The target is PTS sugar transporter subunit IIA from Erysipelotrichales.

Target sequence: MKFLKHIKKENIFVGDSTVVSPVEGIFVSANKINDPIFGEEMLGQTIGFVPIGKEIVCPVNGVVEMIFPTGHAFGIRGNDGNGYLVHIGINTVNLNGKGFNVYLKENQKVKAGQLAVKIDLDEIKRQGYDDTVILIVSEKGKEDFKVNYLDIDYVEKGQIINNI

Starting nanobody, numbered sequentially along the chain: QVQLQESGGGLVQAGGSLRLSCAASGRISNLQIMAWFRQTPGKEREFVAAIFWENNYPLYADSVKGRLTISRGNAKNTVSLQMNVLKPDDTAVYYCAALVSEDKKTYLYWGQGTQVTVSS

The predicted pose of the binder on its target:
């Protein structure tokens, strides 16, 4: 769609309290994620997305704290003070970087919706991996912080997914 | 089958330090995460710290950040929890957990726990 191309070229700005979907896909609640740590939200408040798109974007404005060498996960210190972890698929560290093309650097300042990783969904699926994209509030900057997520099913990449 | 054994628990005075260790043994095909949880009587088990095995990236609960440090131990498949400036509220049974990948599935294993008691 021509409207979507124009939006991408203009570098859409969002506020520091805003969380966006890291991927085009279908929202899934944590308890539908087939992993005992992610599915029980053991590392923090957790949501997932069954991906349709091949581009993973930064969910918040912040600074890149960590990139796994394999590119299957990365962490951002949000400008809101929270730590956010994006984990692409389940067990996908075992792909050893195959199907992950990283566009981030450690300590890089980023904006919500900025390209982080391009993924080869066909390769991930062909190798038999669950491709669910997982978003975790892995560290809270403020005690008892929770993201107030909207009630959504389908999301576009970079779509705002929380109430402020 | 994976088995986890904690050690290093005990009694310590407030402000003191302890170092917990956990060793994973058995048929470990692909260790992804090792973690510490704790539980006091009448409360749910709570997250303390985790370490991603691939890159040693740590995560901490807010209540322990800056006081507790998770790291890999010197021995194979071993994790440590250095506990400094201990408070009476840190009194709990500390459980080691390991997330292991096998046949593209993940399995969570638990140790039997080690008691930490912090006296005032």
């Amino acid at each position: 769609m021509k409207f979507l191309k124009h939006i991408k070229k203009e570098n859409i700005f969002v506020g520091d309290s805003t969380v966006v979907s890291p991927v085009e896909g279908i929202f899934v609640s944590a308890n539908k994620i087939n992993d005992p740590i992610f599915g029980e939200e053991m590392l923090g408040q957790t949501i997932g997305f069954v991906p349709i798109g091949k581009e993973i974007v930064c969910p918040v404005n912040g600074v890149v704290e960590m990139i796994f060498p394999t590119g299957h996960a990365f962490g951002i210190r949000g400008n809101d003070g929270n730590g956010y972890l994006v984990h692409i698929g389940i067990n996908t560290v075992n792909l050893n970087g195959k199907g992950f093309n990283v566009y981030l650097k450690e300590n890089q300042k980023v904006k919500a919706g900025q390209l982080a990783v391009k993924i080869d969904l066909d390769e991930i699926k062909r190798q038999g991996y669950d491709d669910t994209v997982i978003l975790i509030v892995s560290e809270k900057g403020k005690e008892d912080f929770k993201v107030n997520y909207l009630d959504i099913d389908y999301v576009e990449k970079g779509q705002i997914i929380n109430n402020i | 089958q994976v088995q986890l054994q904690e050690s290093g628990g005990g009694l310590v005075q407030a402000g003191g330090s302890l170092r917990l260790s956990c060793a994973a043994s058995g048929r470990i095909s692909n260790l992804q995460i090792m973690a510490w949880f704790r539980q006091t009587p009448g409360k749910e088990r709570e997250f303390v710290a985790a370490i991603f095995w691939e890159n040693n990236y740590p995560l901490y609960a807010d209540s322990v950040k800056g006081r507790l440090t998770i790291s890999r131990g010197n021995a194979k498949n071993t994790v440590s929890l250095q506990m400094n400036v201990l408070k009476p509220d840190d009194t709990a049974v500390y459980y080691c957990a390991a997330l292991v990948s096998e046949d593209k599935k993940t399995y969570l294993y638990w140790g039997q726990g080690t008691q930490v008691t912090v006296s005032s």

Every structure and outcome here is a computed prediction, and none comes from an experiment.

The first mutant of the nanobody is Gln32Tyr/Tyr107Lys. Gln32, in CDR1, hydrogen-bonds to target Asn91, while Tyr107, in CDR3, only grazes target Pro36. Predicted affinity increases, and this mutant becomes the parent, the design on which further substitutions are made. Tyr32 hydrogen-bonds to target His72 and His87 and lies against His87 and Val93, whereas Lys107 makes no lasting contact. The tyrosine probably helps by combining a packing surface with a polar tip, although the two substitutions are not tested separately.

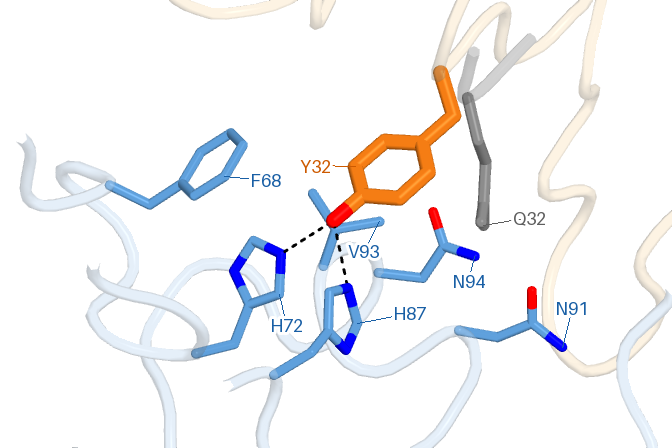
Gln32Tyr near target His72, His87, Asn91 and Val93, with the old side chain gray, the new one orange and target residues blue. Throughout, dashed lines are the polar contacts of just the one model drawn; a bond that most other predictions lack is treated as absent in the text.

In Glu54Val/Ser101Gln, the CDR2 glutamate being replaced brushes target Phe68, Thr70 and Val93, and the CDR3 serine hydrogen-bonds to target Asn91 and Asn94. The pair is predicted to be harmless but no advance, so the parent stays. Val54 settles against Phe68 and Val93, and Gln101 keeps both of the serine's partners. Small losses elsewhere, including a backbone hydrogen bond from binder Asp103 to target Asn94, may offset the added packing.

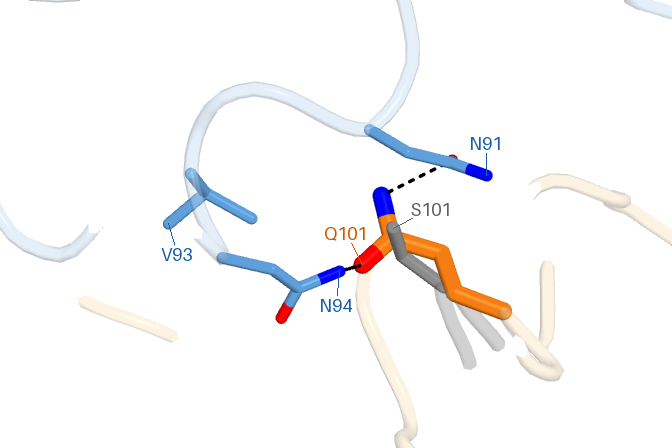
Ser101Gln with target Asn91, Val93 and Asn94.

Phe52Leu/Leu108Ile alters two hydrophobic contacts: Phe52 in CDR2 rests on target Phe68 and Leu85, and Leu108 in CDR3 on target Pro36 and Met42. The mutant ranks far lower. It has no reliable docked arrangement, so new contacts cannot be read. Both replacements remain nonpolar, which suggests that size or shape matters at one or both sites.

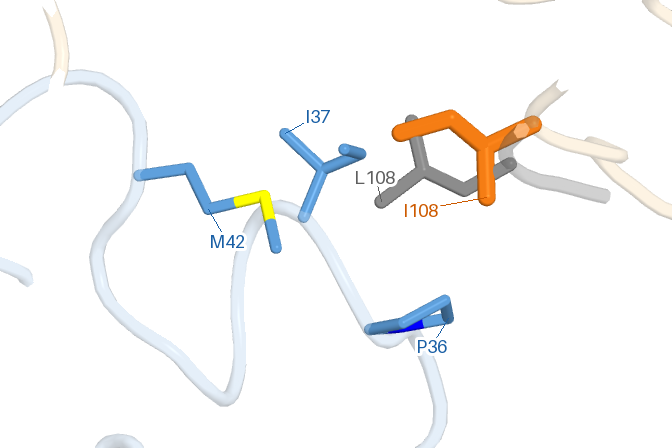
Leu108Ile beside target Pro36, Ile37 and Met42.

Next comes Ile33Pro/Leu59His. Ile33 in CDR1 hardly reaches target Leu43, while Leu59 in CDR2 sits against target Leu43 and Ser138. The predicted effect is strongly negative, and the nanobody's placement becomes uncertain. Proline removes a backbone NH and could distort the end of CDR1, while histidine may fit poorly in the leucine's space.

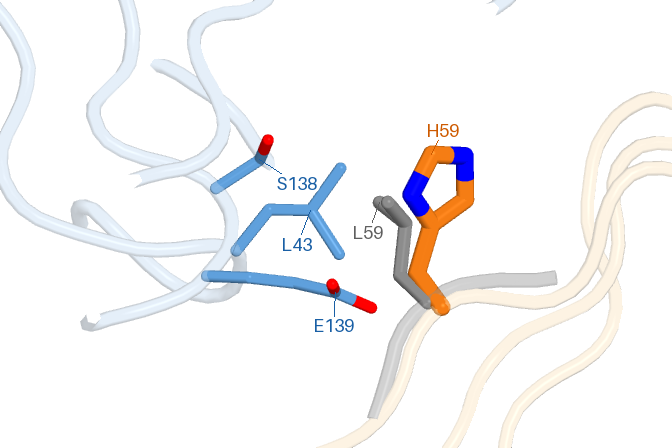
Leu59His, superposed on the parent's pose, with target Leu43, Ser138 and Glu139.

Tyr32Asp/Tyr57Glu exchanges two rings for acids. Tyr32 engages target His72, His87 and Val93, and Tyr57 in CDR2 lies on target Glu65 and Met66, hydrogen-bonding to the former. This is expected to reduce affinity greatly, and no dependable complex emerges. Lost aromatic packing is a likely cause, perhaps compounded by repulsion between the new Glu57 and target Glu65.

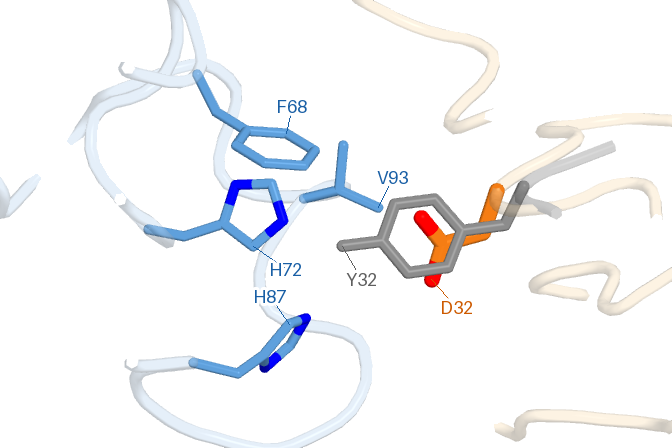
Tyr32Asp among target Phe68, His72, His87 and Val93.

Phe52Tyr/Leu59Phe enlarges two CDR2 side chains, the first touching target Phe68 and Leu85, the second target Leu43 and Ser138. Predicted affinity decreases sharply, with no trustworthy binding mode to inspect. The added hydroxyl might be buried without a partner, or the new ring at 59 might crowd its neighbors.

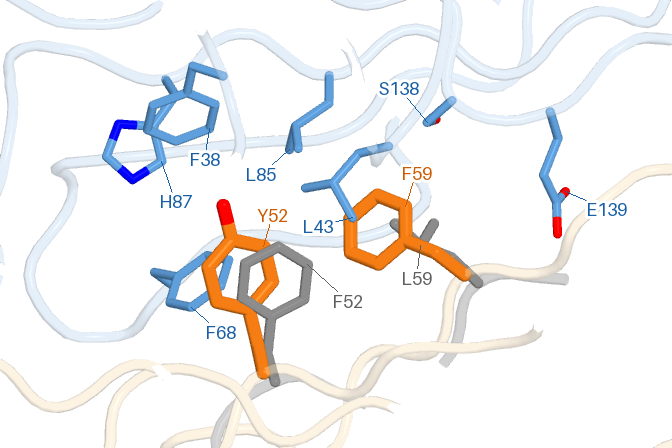
Phe52Tyr/Leu59Phe with target residues including Leu43, Phe68, Leu85 and Ser138.

Tyr57Ala/Leu59His replaces the tyrosine on target Glu65 and Met66, along with the leucine on target Leu43 and Ser138. The combination is predicted to be very harmful, and the binding geometry is again unresolved. Alanine cannot supply the ring's packing or its hydrogen bond. Histidine at 59 has now appeared in two poor mutants, which casts suspicion on it without isolating its effect.

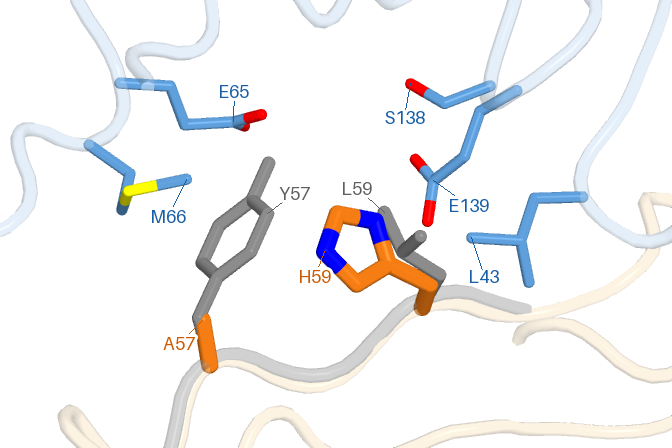
Tyr57Ala/Leu59His, overlaid on the parent's pose, with target Leu43, Glu65, Met66, Ser138 and Glu139.

Leu99Tyr/Thr106Ser lies in CDR3, where Leu99 contacts target Ile37, and Thr106 hydrogen-bonds to target Asp35 and Asn91 while touching Pro36. The pair is expected to enhance affinity and is carried forward as the new parent. Tyr99 retains Ile37 and adds packing and a hydrogen bond with Asp35, while Ser106 preserves the threonine's contacts. Binder Tyr32 also now packs against target His72. The gain plausibly comes from offering the Asp35 carboxylate another donor without giving up the nonpolar contact, though the serine may contribute.

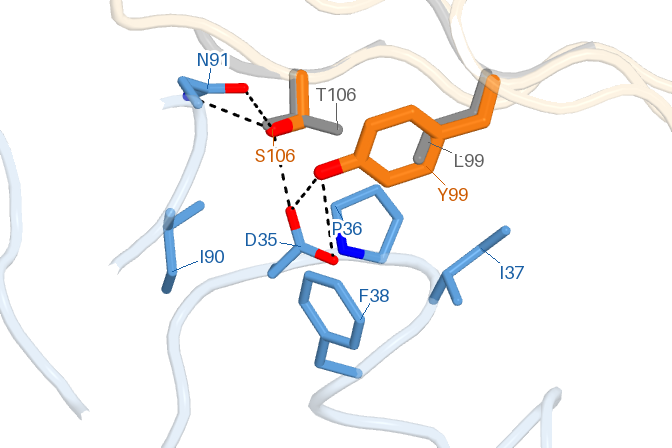
Leu99Tyr/Thr106Ser with target residues including Asp35, Pro36, Ile37 and Asn91.

Asn55Gln/Leu108Gly lengthens a CDR2 residue resting on target Phe68 and removes the side chain covering target Pro36, Ile37 and Met42. It ranks much lower than the parent. Gln55 extends its contacts to target Met66 and Pro69, but Gly108 holds on to nothing. Uncovering the hydrophobic patch, and perhaps loosening CDR3, seems to outweigh anything the glutamine adds.

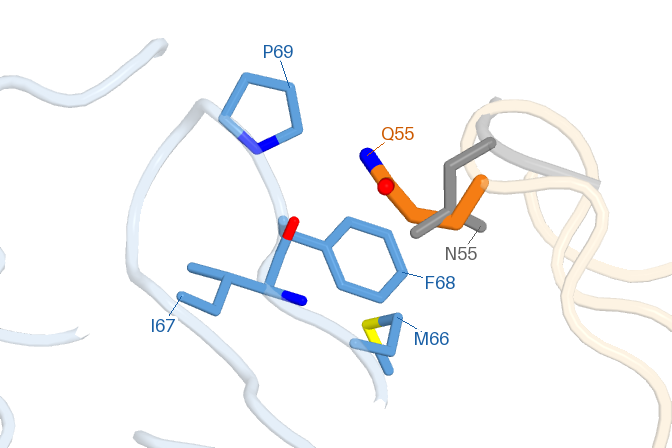
Asn55Gln alongside target Met66, Ile67, Phe68 and Pro69.

With Ile33Leu/Leu59Asn, the outgoing isoleucine only skims target Ile37 and Leu43, and Leu59 in this parent leans on target Ser138 and Glu139. The predicted effect is negative. Leu33 remains peripheral, and Asn59 trades the packing for a hydrogen bond to Ser138. That bond may not repay the cost of taking an amide out of water. Together with the histidine and phenylalanine mutants, this hints that 59 prefers a medium-sized aliphatic side chain.

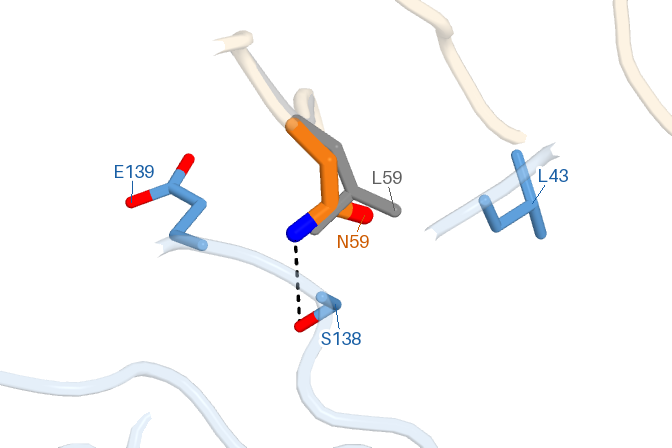
Leu59Asn near target Leu43, Ser138 and Glu139.

Lys104Pro/Lys105Glu replaces adjacent CDR3 lysines. Lys104 lies along target Gly128 and Tyr129, hydrogen-bonds to the backbone of target Gln127, and uses its own backbone to bond with target Asn91, which Lys105 scarcely touches. Predicted affinity decreases. Neither new residue keeps a stable contact. Proline has neither lysine's reach nor a backbone NH, which could explain the loss, though the neighboring charge reversal may also count.

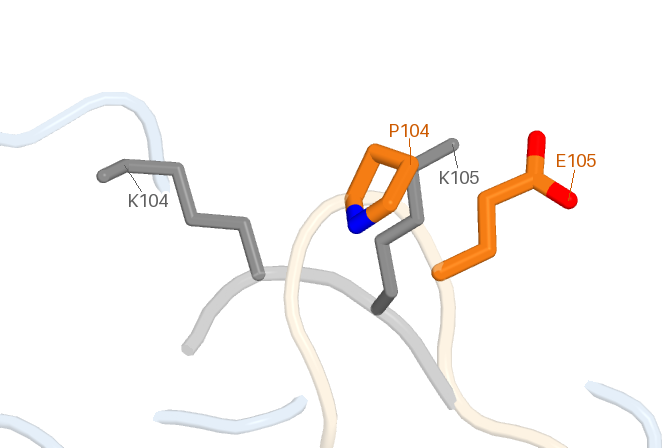
Lys104Pro/Lys105Glu, with the parent superposed on the mutant's pose and no target residue near enough to draw.

Phe52Gln/Ser101Tyr changes the ring on target Phe68 and Leu85 and the serine bonded to target Asn91 and Asn94. This mutant ranks far below the parent and cannot be placed on the target with any assurance. Glutamine probably fills the hydrophobic site poorly. Position 101 accepted a flexible glutamine earlier, but a rigid ring may be too bulky there.

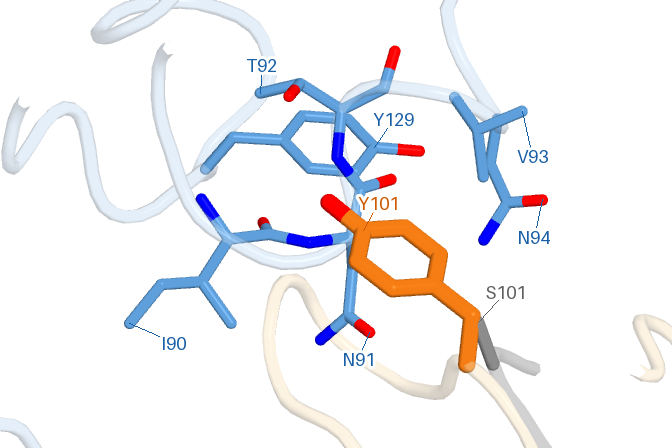
Ser101Tyr, set onto the parent's pose, with target residues including Asn91, Asn94 and Tyr129.

Ser101Ala/Asp103Ile removes two polar side chains from CDR3. Ser101 hydrogen-bonds to target Asn91 and Asn94, and Asp103 to target Tyr129 and, through its backbone, Asn94. The change is predicted to be harmful. Ala101 keeps its backbone bond to Asn94, but the new side chains merely pack, on Asn91 and Tyr129 respectively. Binder Lys104 also loses its bonds to target Asn91 and Gln127, so these polar groups may help position the whole loop.

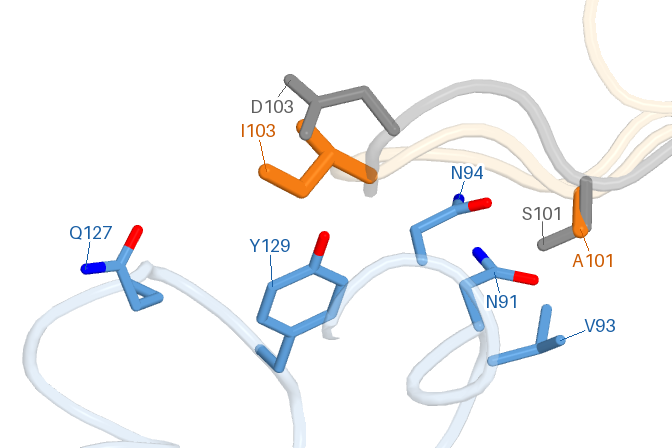
Ser101Ala/Asp103Ile with target Asn91, Val93, Asn94, Gln127 and Tyr129.

In Lys104Tyr/Leu108Ser, the original lysine contacts target Asn91 and Gln127 through Tyr129, and the leucine covers target Pro36, Ile37 and Met42. Predicted affinity decreases steeply. Tyr104 keeps the lysine's contacts apart from the Asn91 bond, whereas Ser108 disengages, and binder Tyr99 loses its hydrogen bond to target Asp35. As with glycine, the vacated patch at 108 is the likelier explanation.

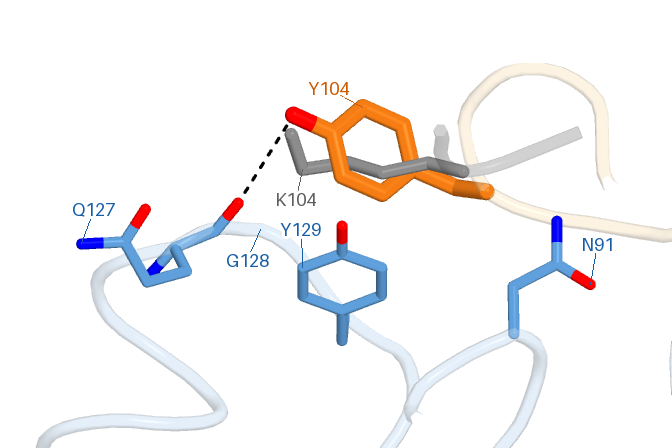
Lys104Tyr beside target Asn91, Gln127, Gly128 and Tyr129.

Tyr57Leu/Pro58Val returns to CDR2, where Tyr57 engages target Glu65 and Met66 and Pro58 makes only glancing contact with target Glu139. It ranks lower. Leu57 packs against target Met66 and Phe68 but gives up Glu65, and Val58 stays marginal. Tyrosine may suit this site because it serves both an acidic and a nonpolar neighbor, although losing the proline's rigidity could matter too.

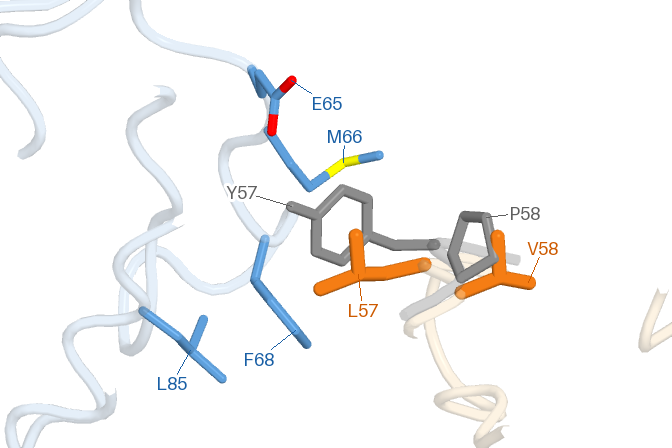
Tyr57Leu/Pro58Val with target Glu65, Met66, Phe68 and Leu85.

Ser106Pro/Leu108Phe replaces the serine that bridges target Asp35 and Asn91 and the leucine over target Pro36, Ile37 and Met42. A large reduction in affinity is expected. Pro106 touches Asn91 but makes neither hydrogen bond, and Phe108 keeps Ile37 and Met42, leaving neither residue packed against Pro36. The missing hydroxyl and a poorer fit of the ring are both plausible causes.

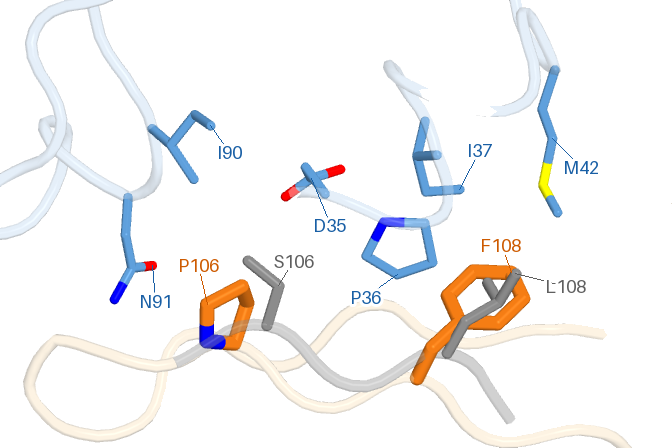
Ser106Pro/Leu108Phe with target residues including Asp35, Pro36, Ile37, Met42 and Asn91.

Asn30Ser/Tyr32Glu falls in CDR1. Asn30 lightly touches target Asn94, while Tyr32 nestles among target Phe68, His72, His87 and Val93 and hydrogen-bonds to both histidines. Here the predicted effect is negative. Ser30 gains a hydrogen bond to Asn94, and Glu32 bonds to target Asn91 and touches Val93, but the histidine contacts disappear. Like the starting glutamine, glutamate takes Asn91 as its partner and apparently cannot fill the site as the ring does.

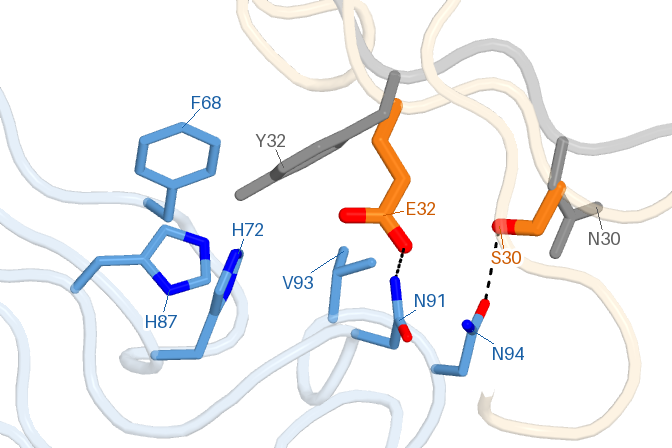
Asn30Ser/Tyr32Glu with target Phe68, His72, His87, Asn91, Val93 and Asn94.

The best design overall is therefore Gln32Tyr/Leu99Tyr/Thr106Ser/Tyr107Lys, which ranks far higher than the starting nanobody and has a confidently predicted interface.

Final sequence: QVQLQESGGGLVQAGGSLRLSCAASGRISNLYIMAWFRQTPGKEREFVAAIFWENNYPLYADSVKGRLTISRGNAKNTVSLQMNVLKPDDTAVYYCAAYVSEDKKSKLYWGQGTQVTVSS

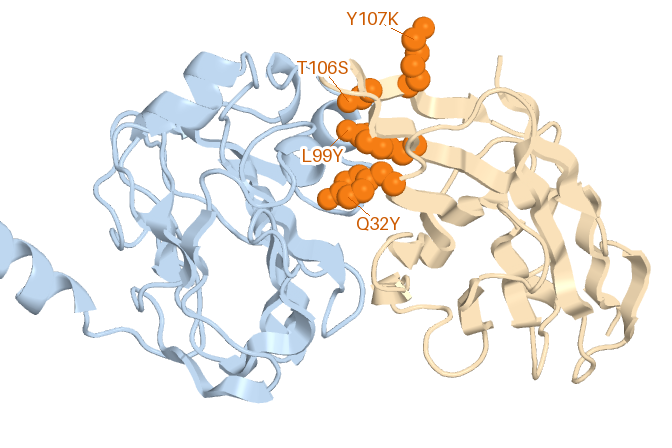
The whole final complex, with the target pale blue, the binder pale orange and side chains that differ from the start as orange spheres.

Because the substitutions all came in pairs, preferences at single positions are inferences. The predictions favor tyrosine where this target mixes polar and nonpolar groups: at binder position 32 against target His72, His87, Phe68 and Val93, at 99 against Asp35 and Ile37, and at 57 against Glu65 and Met66. They also favor closely fitted hydrophobic side chains, with binder Phe52 on target Phe68 and Leu85, binder Leu108 on target Pro36, Ile37 and Met42, and binder Leu59 beside target Ser138. The nanobody's framework adds untested support, with Phe37, Phe47 and Trp110 around target Met42 and Leu43, and Lys65 in a salt bridge with target Glu139.

In CDR3, the favored designs keep a polar network, in which binder Ser101, Asp103, Lys104 and a small hydroxyl residue at 106 hydrogen-bond to target Asp35, Asn91, Asn94, Gln127 and Tyr129. Binder positions 54 and 107 appear more forgiving, and glutamine seems acceptable at 101. The predictions argue against acids at 32 or 57, changes of size or shape at 52, 59 and 108, prolines at 33, 104 or 106, and trading the CDR3 hydrogen bonds for nonpolar packing.